The surface that this nanobody covered on its target, NOP2/Sun RNA methyltransferase 5 from Boreoeutheria, was mostly helical. Leucine, valine and alanine side chains made it largely nonpolar, with serines and an acidic loop offering some polar chemistry.

Target sequence: MALYAAAAAVLAGVESRQGSIKGLVYASSFQNVKQLYALVCETQRYSAVLDSVIASAGLLRAEKQLRPHLAKVLVYELLLGRGFRGGGGRWKPSSCW

Starting nanobody sequence: QVQLQESGGGLVQPGGSLRLSCAASGDISIFAMMGWYRQAPGHQRELVAVKFRPGFEMYTESVKGRFTISRDNARKMVYLQMNSLKPEDTAVYYCNALLLYRSGGRVTYENYWGQGTQVTVSS

Folding the sequences together gives this model.
């Protein structure tokens, strides 16, 4: 949960124009910088489809304590994380700019 | 094309229990999410429970502790165990499955729905 909370905080900071993904990840107290960076980048890469799935399923209406950025990170991990093999071939993280 | 069929609805007294079943015509291991929704007359369809592929679950607040979703891939079944039923649980309950896939280099999704089963909780 610390990883997912840290990633959500970075995404919220980017949305609030507090810095770049890279800058906010390196300013974070989360120790595994590479893991945090990869999770944030991948969540952002798939942001449009993740937002659509969250809205279509009504997840934020069902769980009102769930913050939107945390929801996006968690749904990314559950649907597109290590176990996702859609479209054939091995899934791997992409770097952000 | 996967078809979903709900069963197990009916009339029950407050405090009672029901178990809903959702039978799928095909392999359900391909679905990223499967869940249950409900719609009462005059209301929007709302999420009741969802189970993600790696076995994580989420419930709407009003059913937490009373309802349990489960999934049996071998039997192609999804279940909703409903305990301590209340009149506000009265609705048509729908089984849902979400397929996540790549198309044209993009990730997209598709929803599959059952026809619904009526649950009525009344004295």
């Amino acid at each position: 949960m610390a990883l997912y909370a840290a990633a959500a905080a970075v995404l919220a900071g980017v949305e609030s124009r507090q810095g770049s993904i890279k800058g906010l990840v390196y300013a974070s107290s989360f120790q595994n910088v590479k893991q945090l960076y990869a999770l944030v980048c991948e969540t952002q890469r798939y942001s449009a489809v993740l937002d659509s799935v969250i809205a279509s399923a009504g997840l934020l209406r069902a769980e009102k304590q769930l913050r939107p950025h945390l929801a996006k990170v968690l749904v990314y991990e559950l649907l597109l994380g290590r176990g996702f093999r859609g479209g054939g071939g091995r899934w791997k993280p992409s770097s952000c700019w | 094309q996967v078809q979903l069929q709900e069963s197990g609805g009916g009339l029950v007294q407050p405090g009672g229990s029901l178990r809903l079943s959702c039978a799928a015509s095909g392999d359900i291991s391909i679905f990223a999410m499967m869940g249950w929704y409900r719609q009462a007359p005059g209301h929007q369809r709302e999420l009741v429970a969802v189970k993600f592929r790696p076995g994580f679950e989420m419930y709407t607040e009003s059913v937490k502790g009373r309802f349990t979703i489960s999934r049996d891939n071998a039997r192609k079944m999804v279940y909703l165990q409903m305990n301590s039923l209340k009149p506000e649980d009265t609705a048509v309950y729908y089984c849902n499955a979400l397929l996540l896939y790549r198309s044209g280099g993009r990730v997209t999704y598709e929803n599959y729905w059952g026809q619904g089963t009526q649950v009525t909780v009344s004295s």

All structures and binding outcomes described here were predicted by computation, and none was measured in an assay. Residues are numbered sequentially along each chain, without an antibody numbering scheme.

In the starting design, M33 of CDR1 lay against target L79, while F52 and F56 of CDR2 together covered target L78 and L79. CDR3 spread L98, L100, V107 and Y109 over target Y46, V49, S52, V53, L79, L80 and F84, and its N111 hydrogen-bonded to target S56. From the framework, Y37 hydrogen-bonded to the backbone of target A57, L47 and T60 met target A62, and M58 rested on target L59 and E63. That glutamate formed a salt bridge with binder K64 but also lay near the like charge of binder E61. Each trial modified the current lead, the best design so far.

Trial 1 combined F56M in CDR2 with R102S in CDR3 and gave a much poorer predicted binder. F56 had packed against target L78, whereas R102 had only grazed target Y46. The variant could not be placed reliably on the target, so its contacts were unknown and the loss could not be assigned to either substitution.

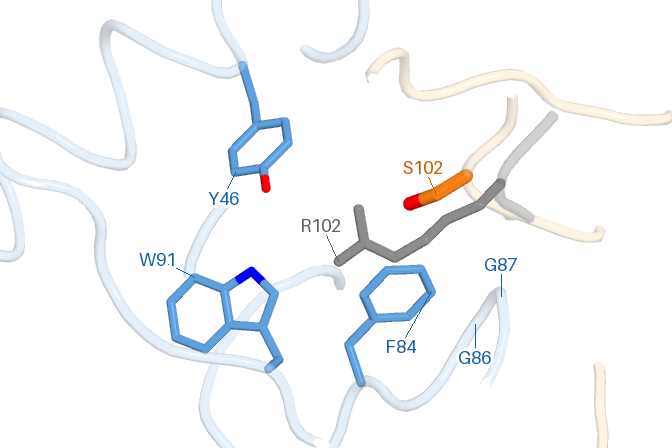
R102S laid onto the earlier pose near target Y46, F84 and W91, with the old side chain gray, the new one orange and target residues blue. Each close-up shows one of several predicted models, with close polar atoms joined by dashes; some don't hold up in repeat predictions, and the text doesn't count them.

In trial 2, the framework substitution M58Y was computed to be strongly unfavorable. The methionine had fitted against target L59 and E63, and with tyrosine no dependable binding arrangement emerged. A flexible, slender side chain may have suited a space that could not take a rigid ring.

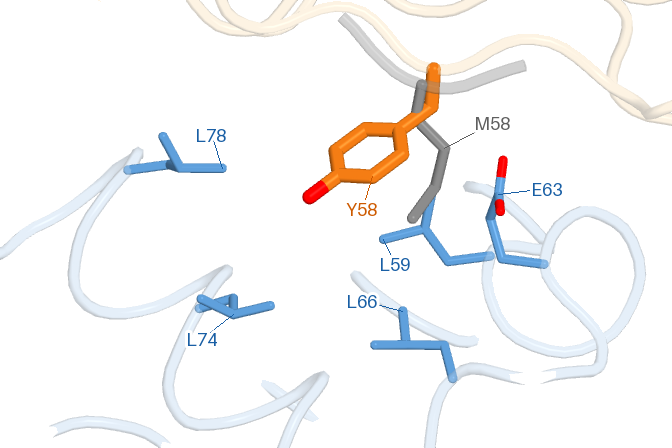
M58Y beside target L59, E63, L66, L74 and L78.

Trial 3 paired F52L in CDR2 with L100R in CDR3, and the result was a far poorer predicted binder. F52 had covered target L78 and L79, and L100 had met target L79 and F84. The variant had no well-defined position. Removing a ring and bringing a charge to this nonpolar patch could each have been costly, but their effects were not separated.

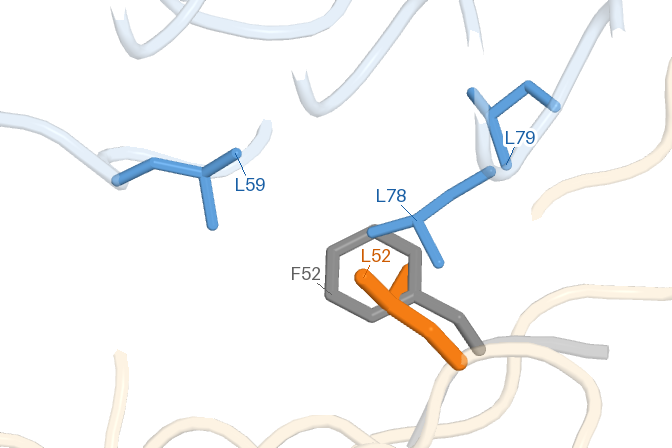
F52L laid onto the earlier pose, with target L59, L78 and L79.

L100N, made alone in trial 4, was computed to be highly unfavorable. The leucine's contacts with target L79 and F84 gave way to a complex too uncertain to interpret. Asparagine is close to leucine in size, so polarity was the likely problem: an amide buried among hydrocarbon groups gives up hydrogen bonds to water without replacing them.

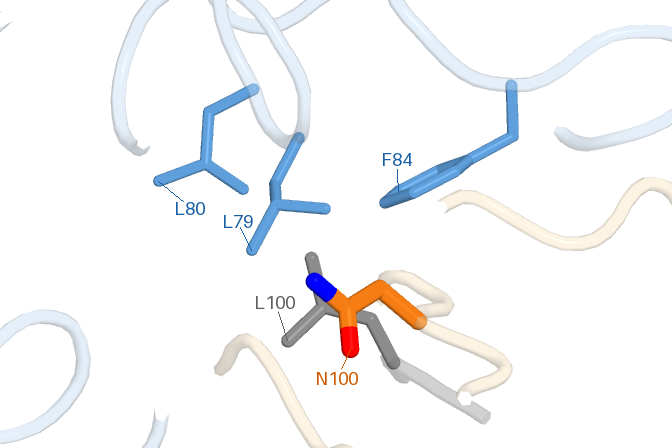
L100N with target L79, L80 and F84.

Trial 5 introduced N111L in CDR3 and yielded a poorer predicted binder. The asparagine had hydrogen-bonded to target S56, which leucine merely brushed. Binder Y109 picked up a hydrogen bond to that serine and binder M33 gained contact with target A57, but these adjustments apparently did not compensate in this design.

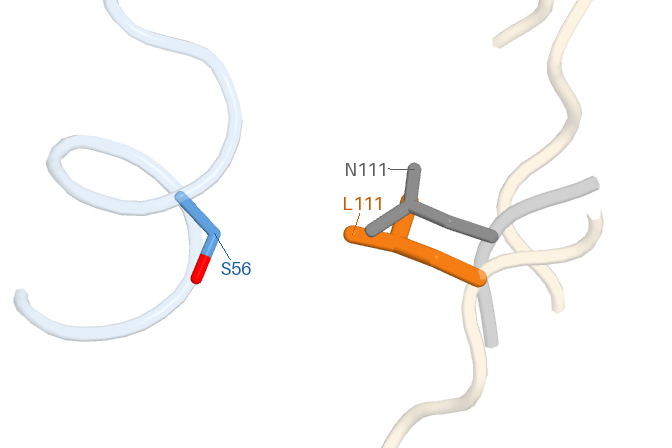
N111L next to target S56.

The CDR3 substitutions R102K and Y109L, in trial 6, were together computed to be very unfavorable. Lysine packed against target W91, where arginine had only skimmed target Y46. Leucine, however, scarcely reached target V49, S52 and V53, which the tyrosine had covered, and binder N111 lost its hydrogen bond to target S56. Losing the broad ring was a plausible cause, although it was not tested alone.

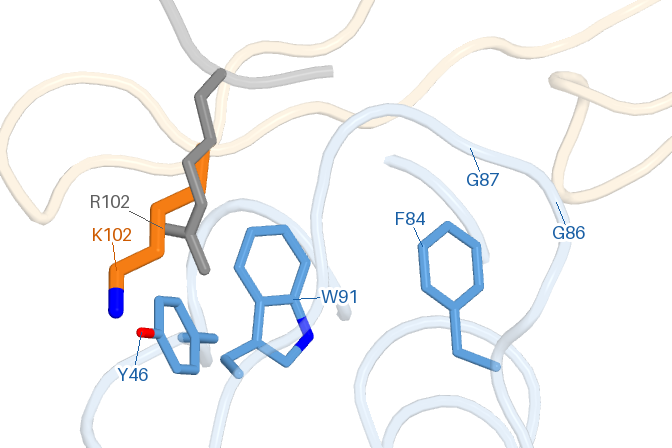
R102K among target Y46, F84, G86, G87 and W91.

With L100F, trial 7 produced a poorer predicted binder. The phenylalanine kept contact with target L79 but exchanged target F84 for V53 and L80, and the nanobody shifted. Binder Y109 gained a hydrogen bond to target S52, while binder N111 lost its bond to target S56. Nonpolar character was evidently not enough, and the larger ring seemed to fit only by displacing its neighbors.

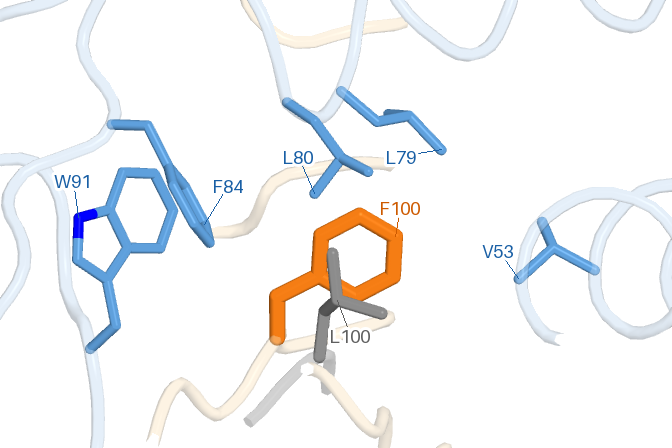
L100F with target V53, L79, L80, F84 and W91.

In trial 8, P54T in CDR2 was computed to be favorable. Proline had made only glancing contact with target L78, whereas threonine packed against it, joining binder F52 and F56 around that leucine. The closer fit may have explained the gain, perhaps helped by freeing the backbone from the proline ring. This variant replaced the starting design as the current lead, and T54 was carried forward.

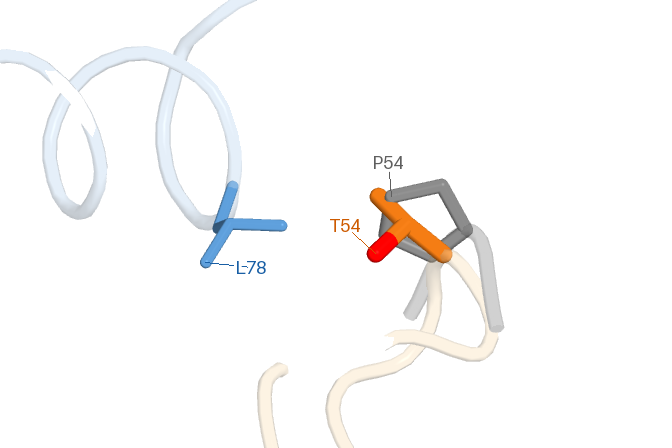
P54T beside target L78.

Trial 9 brought together M33K in CDR1 and F52L in CDR2, giving a much poorer predicted binder. In the current lead, M33 had only lightly touched target V53 and A57. Lysine instead hydrogen-bonded to the backbone of target L78 and L79 and lay against L79, while the leucine replacing F52 kept target L79 but lost L78. The nanobody sat differently, so the new bonds probably came at the expense of the original fit.

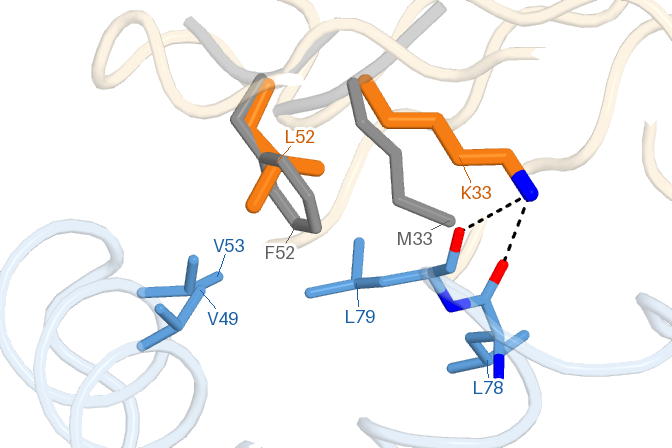
F52L and M33K with target V49, V53, L78 and L79, the old binder laid onto the new pose.

I30R in CDR1 and N111L in CDR3, combined in trial 10, left predicted binding about the same. Neither residue at binder position 30 made steady target contact. L111 traded the hydrogen bond to target S56 for packing, binder Y109 bonded to that serine and the backbone of target S52, and binder V107 reached target L80. Binder T60 left target A62, and binder E61 moved away from the like charge of target E63. These changes may have balanced out, but whether R30 or T54 made L111 more tolerable than in trial 5 was unresolved. Neither substitution was kept.

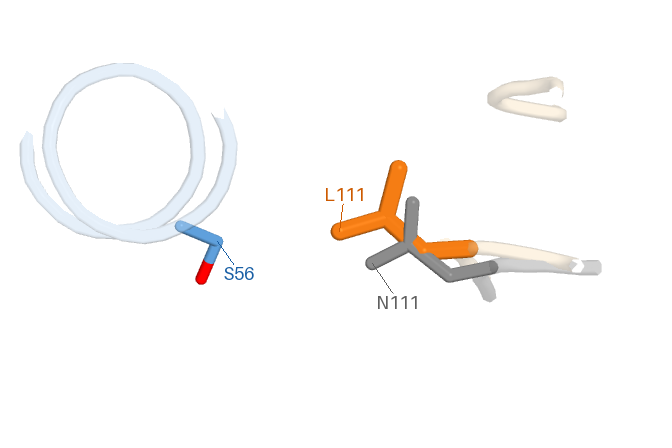
N111L with target S56.

In trial 11, F52Y was computed to be strongly unfavorable. Phenylalanine had rested on target L78 and L79, and adding a hydroxyl left no trustworthy placement for the nanobody. The tip of the ring probably occupied a close, nonpolar space that lacked either room or a partner for the oxygen.

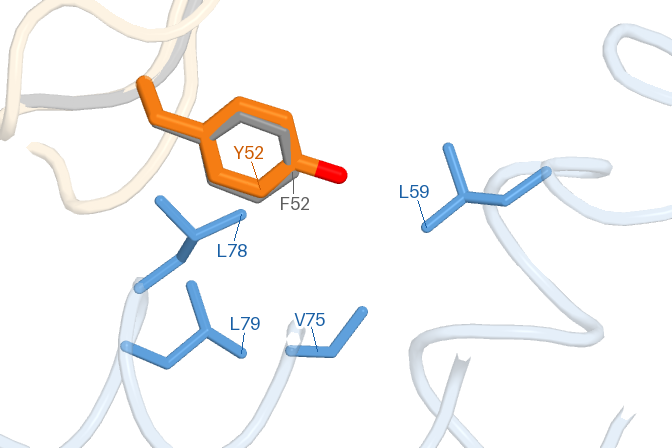
F52Y laid onto the earlier pose, with target L59, V75, L78 and L79.

T54I, in trial 12, was computed to be roughly neutral. Isoleucine preserved the contact with target L78 and added one with target R82. The threonine hydroxyl therefore seemed dispensable, with either branched side chain able to supply the packing. The current lead retained T54.

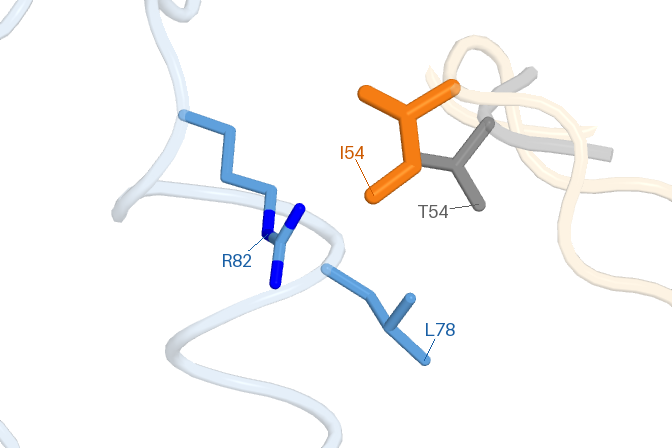
T54I beside target L78 and R82.

Trial 13 placed A32F in CDR1 and gave a far poorer predicted binder. Alanine had only just reached target L79, and the phenylalanine variant had no reliably modelled complex. A light contact need not mean spare room, and the ring may have crowded the target or the nanobody's own loops.

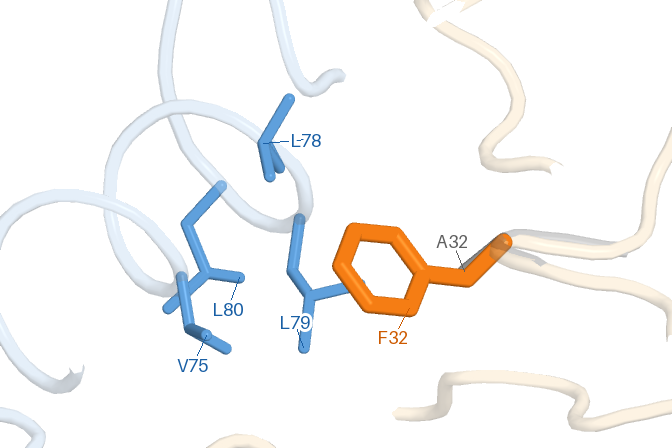
A32F laid onto the earlier pose, with target V75, L78, L79 and L80.

The pairing of M33V in CDR1 with V107I in CDR3, in trial 14, was computed to be highly unfavorable. M33 had grazed target V53 and A57, and V107 had packed against target Y46 and V49. The variant's position was uncertain, and the old contacts did not explain so large a loss from such modest substitutions.

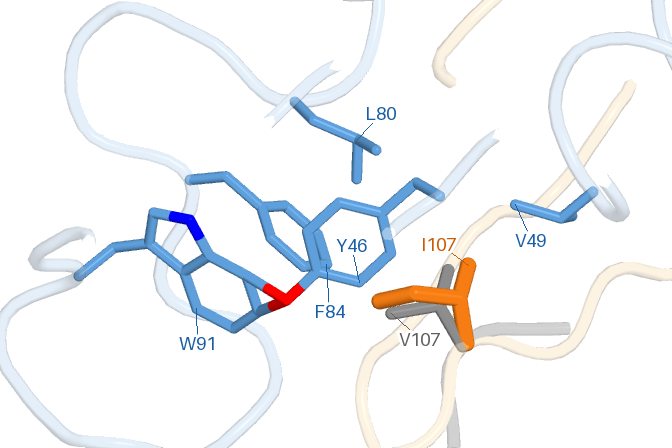
V107I laid onto the earlier pose, with target Y46, V49, L80, F84 and W91.

Trial 15 made F56M on its own, and the variant was a poorer predicted binder. Methionine still met target L78, as phenylalanine had. Elsewhere, binder R53 gained a hydrogen bond to the backbone of target G83, and binder L100 lost contact with target L80. A flat, rigid ring may have covered the leucine better than a flexible chain did.

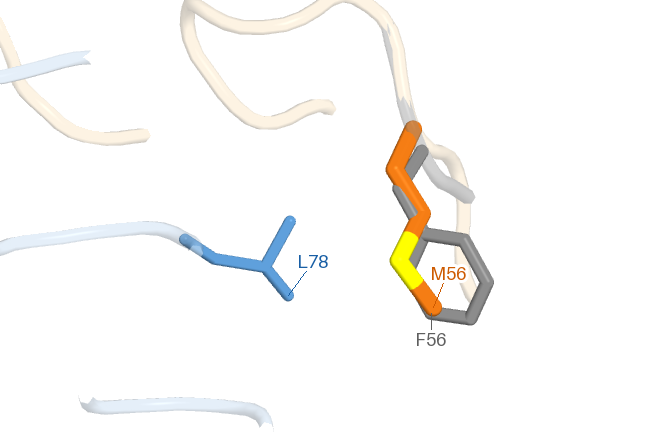
F56M next to target L78.

In trial 16, L100W and R102Y in CDR3 were computed to be very unfavorable. L100 had nestled against target L79 and L80, with R102 just brushing target Y46, and the variant could not be positioned with any certainty. Excess bulk at position 100 would agree with trial 7, although the tyrosine could also have contributed.

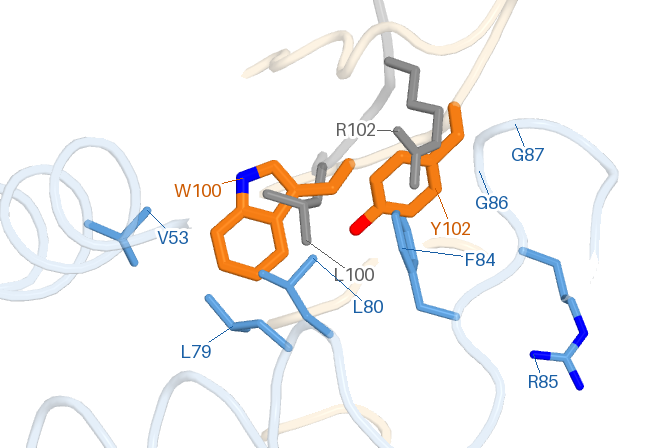
L100W and R102Y laid onto the earlier pose, near target V53, L79, L80 and F84.

V107M, in trial 17, made little difference to predicted binding. Methionine maintained the valine's contacts with target Y46 and V49 and extended to target L80. The cost of ordering a longer chain may have offset the added packing, and the substitution was not adopted.

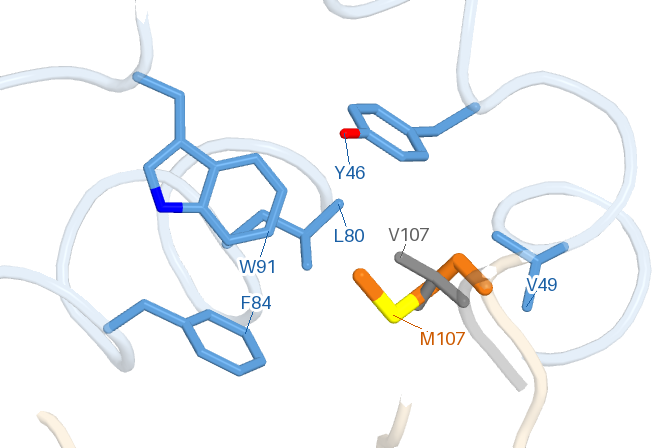
V107M among target Y46, V49, L80, F84 and W91.

Trial 18 combined Y109F and N111H in CDR3 and gave a better predicted binder. In the current lead, tyrosine had lain across target S52, V53 and S56, and phenylalanine covered these together with target V49. Histidine preserved the hydrogen bond to target S56 while adding contact with target A57. The pair seemed to extend the packing along the helix without sacrificing polar recognition, though neither substitution could be credited alone. Both were carried forward in what became the current lead.

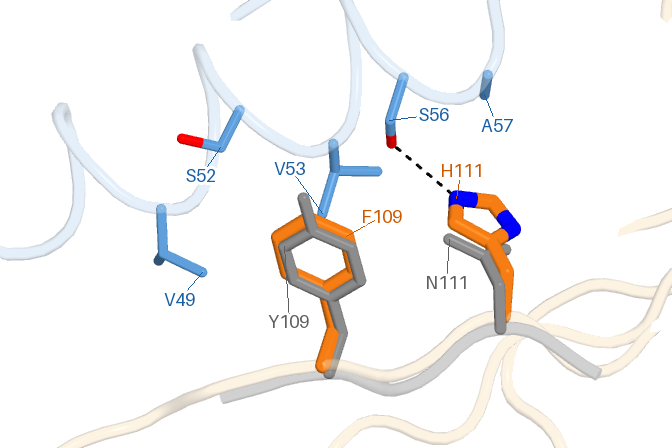
Y109F and N111H with target V49, S52, V53, S56 and A57.

In trial 19, Y101D in CDR3 was computed to be about neutral. Neither side chain made steady contact with the target, which probably explained why so different a residue was tolerated. Contact with target L80 passed from binder L100 to binder V107, and the current lead stayed as it was.

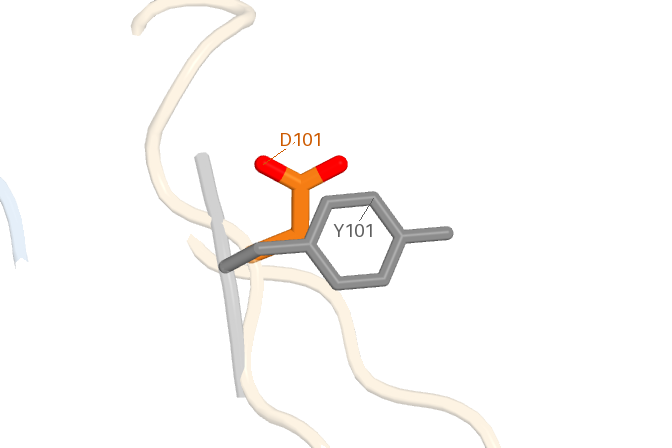
Y101D, with no target residue close enough to be drawn.

The best design overall came from trial 18 and carried P54T, Y109F and N111H. It was a far better predicted binder than the starting nanobody, and its interface was modelled with confidence.

Final nanobody sequence: QVQLQESGGGLVQPGGSLRLSCAASGDISIFAMMGWYRQAPGHQRELVAVKFRTGFEMYTESVKGRFTISRDNARKMVYLQMNSLKPEDTAVYYCNALLLYRSGGRVTFEHYWGQGTQVTVSS

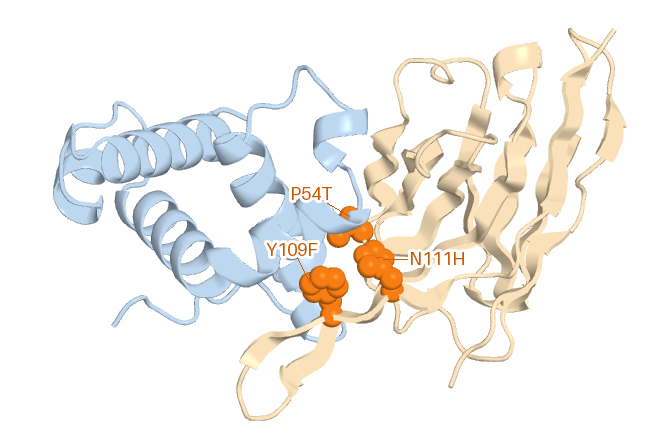
The whole final complex, with the target pale blue, the binder pale orange and the side chains changed by P54T, Y109F and N111H as orange spheres.

The predictions favored a binder that covered target L78, L79 and L80 with closely fitted, mostly nonpolar side chains: phenylalanines at binder positions 52 and 56, threonine or isoleucine at 54, and leucine at 100. Along the target helix from Y46 to A57, they favored valine or methionine at binder position 107 and an aromatic ring at 109, best as phenylalanine paired with a histidine at 111 that both packed and hydrogen-bonded. Methionine was preferred to tyrosine at binder position 58. Binder Y37, L47, T60, K64 and L98 completed the interface, including the salt bridge to target E63, but were never varied.

The predictions argued against a polar or bulkier residue at binder position 100, a hydroxyl on the ring at 52, a large ring at 32 or 58, and loss of the ring at 56. Variants that replaced binder M33 or put leucine at 52 or 109 also fared badly, though always with a second substitution present. Extra contacts did not by themselves improve predicted binding, and they appeared useful only when the surrounding fit was preserved.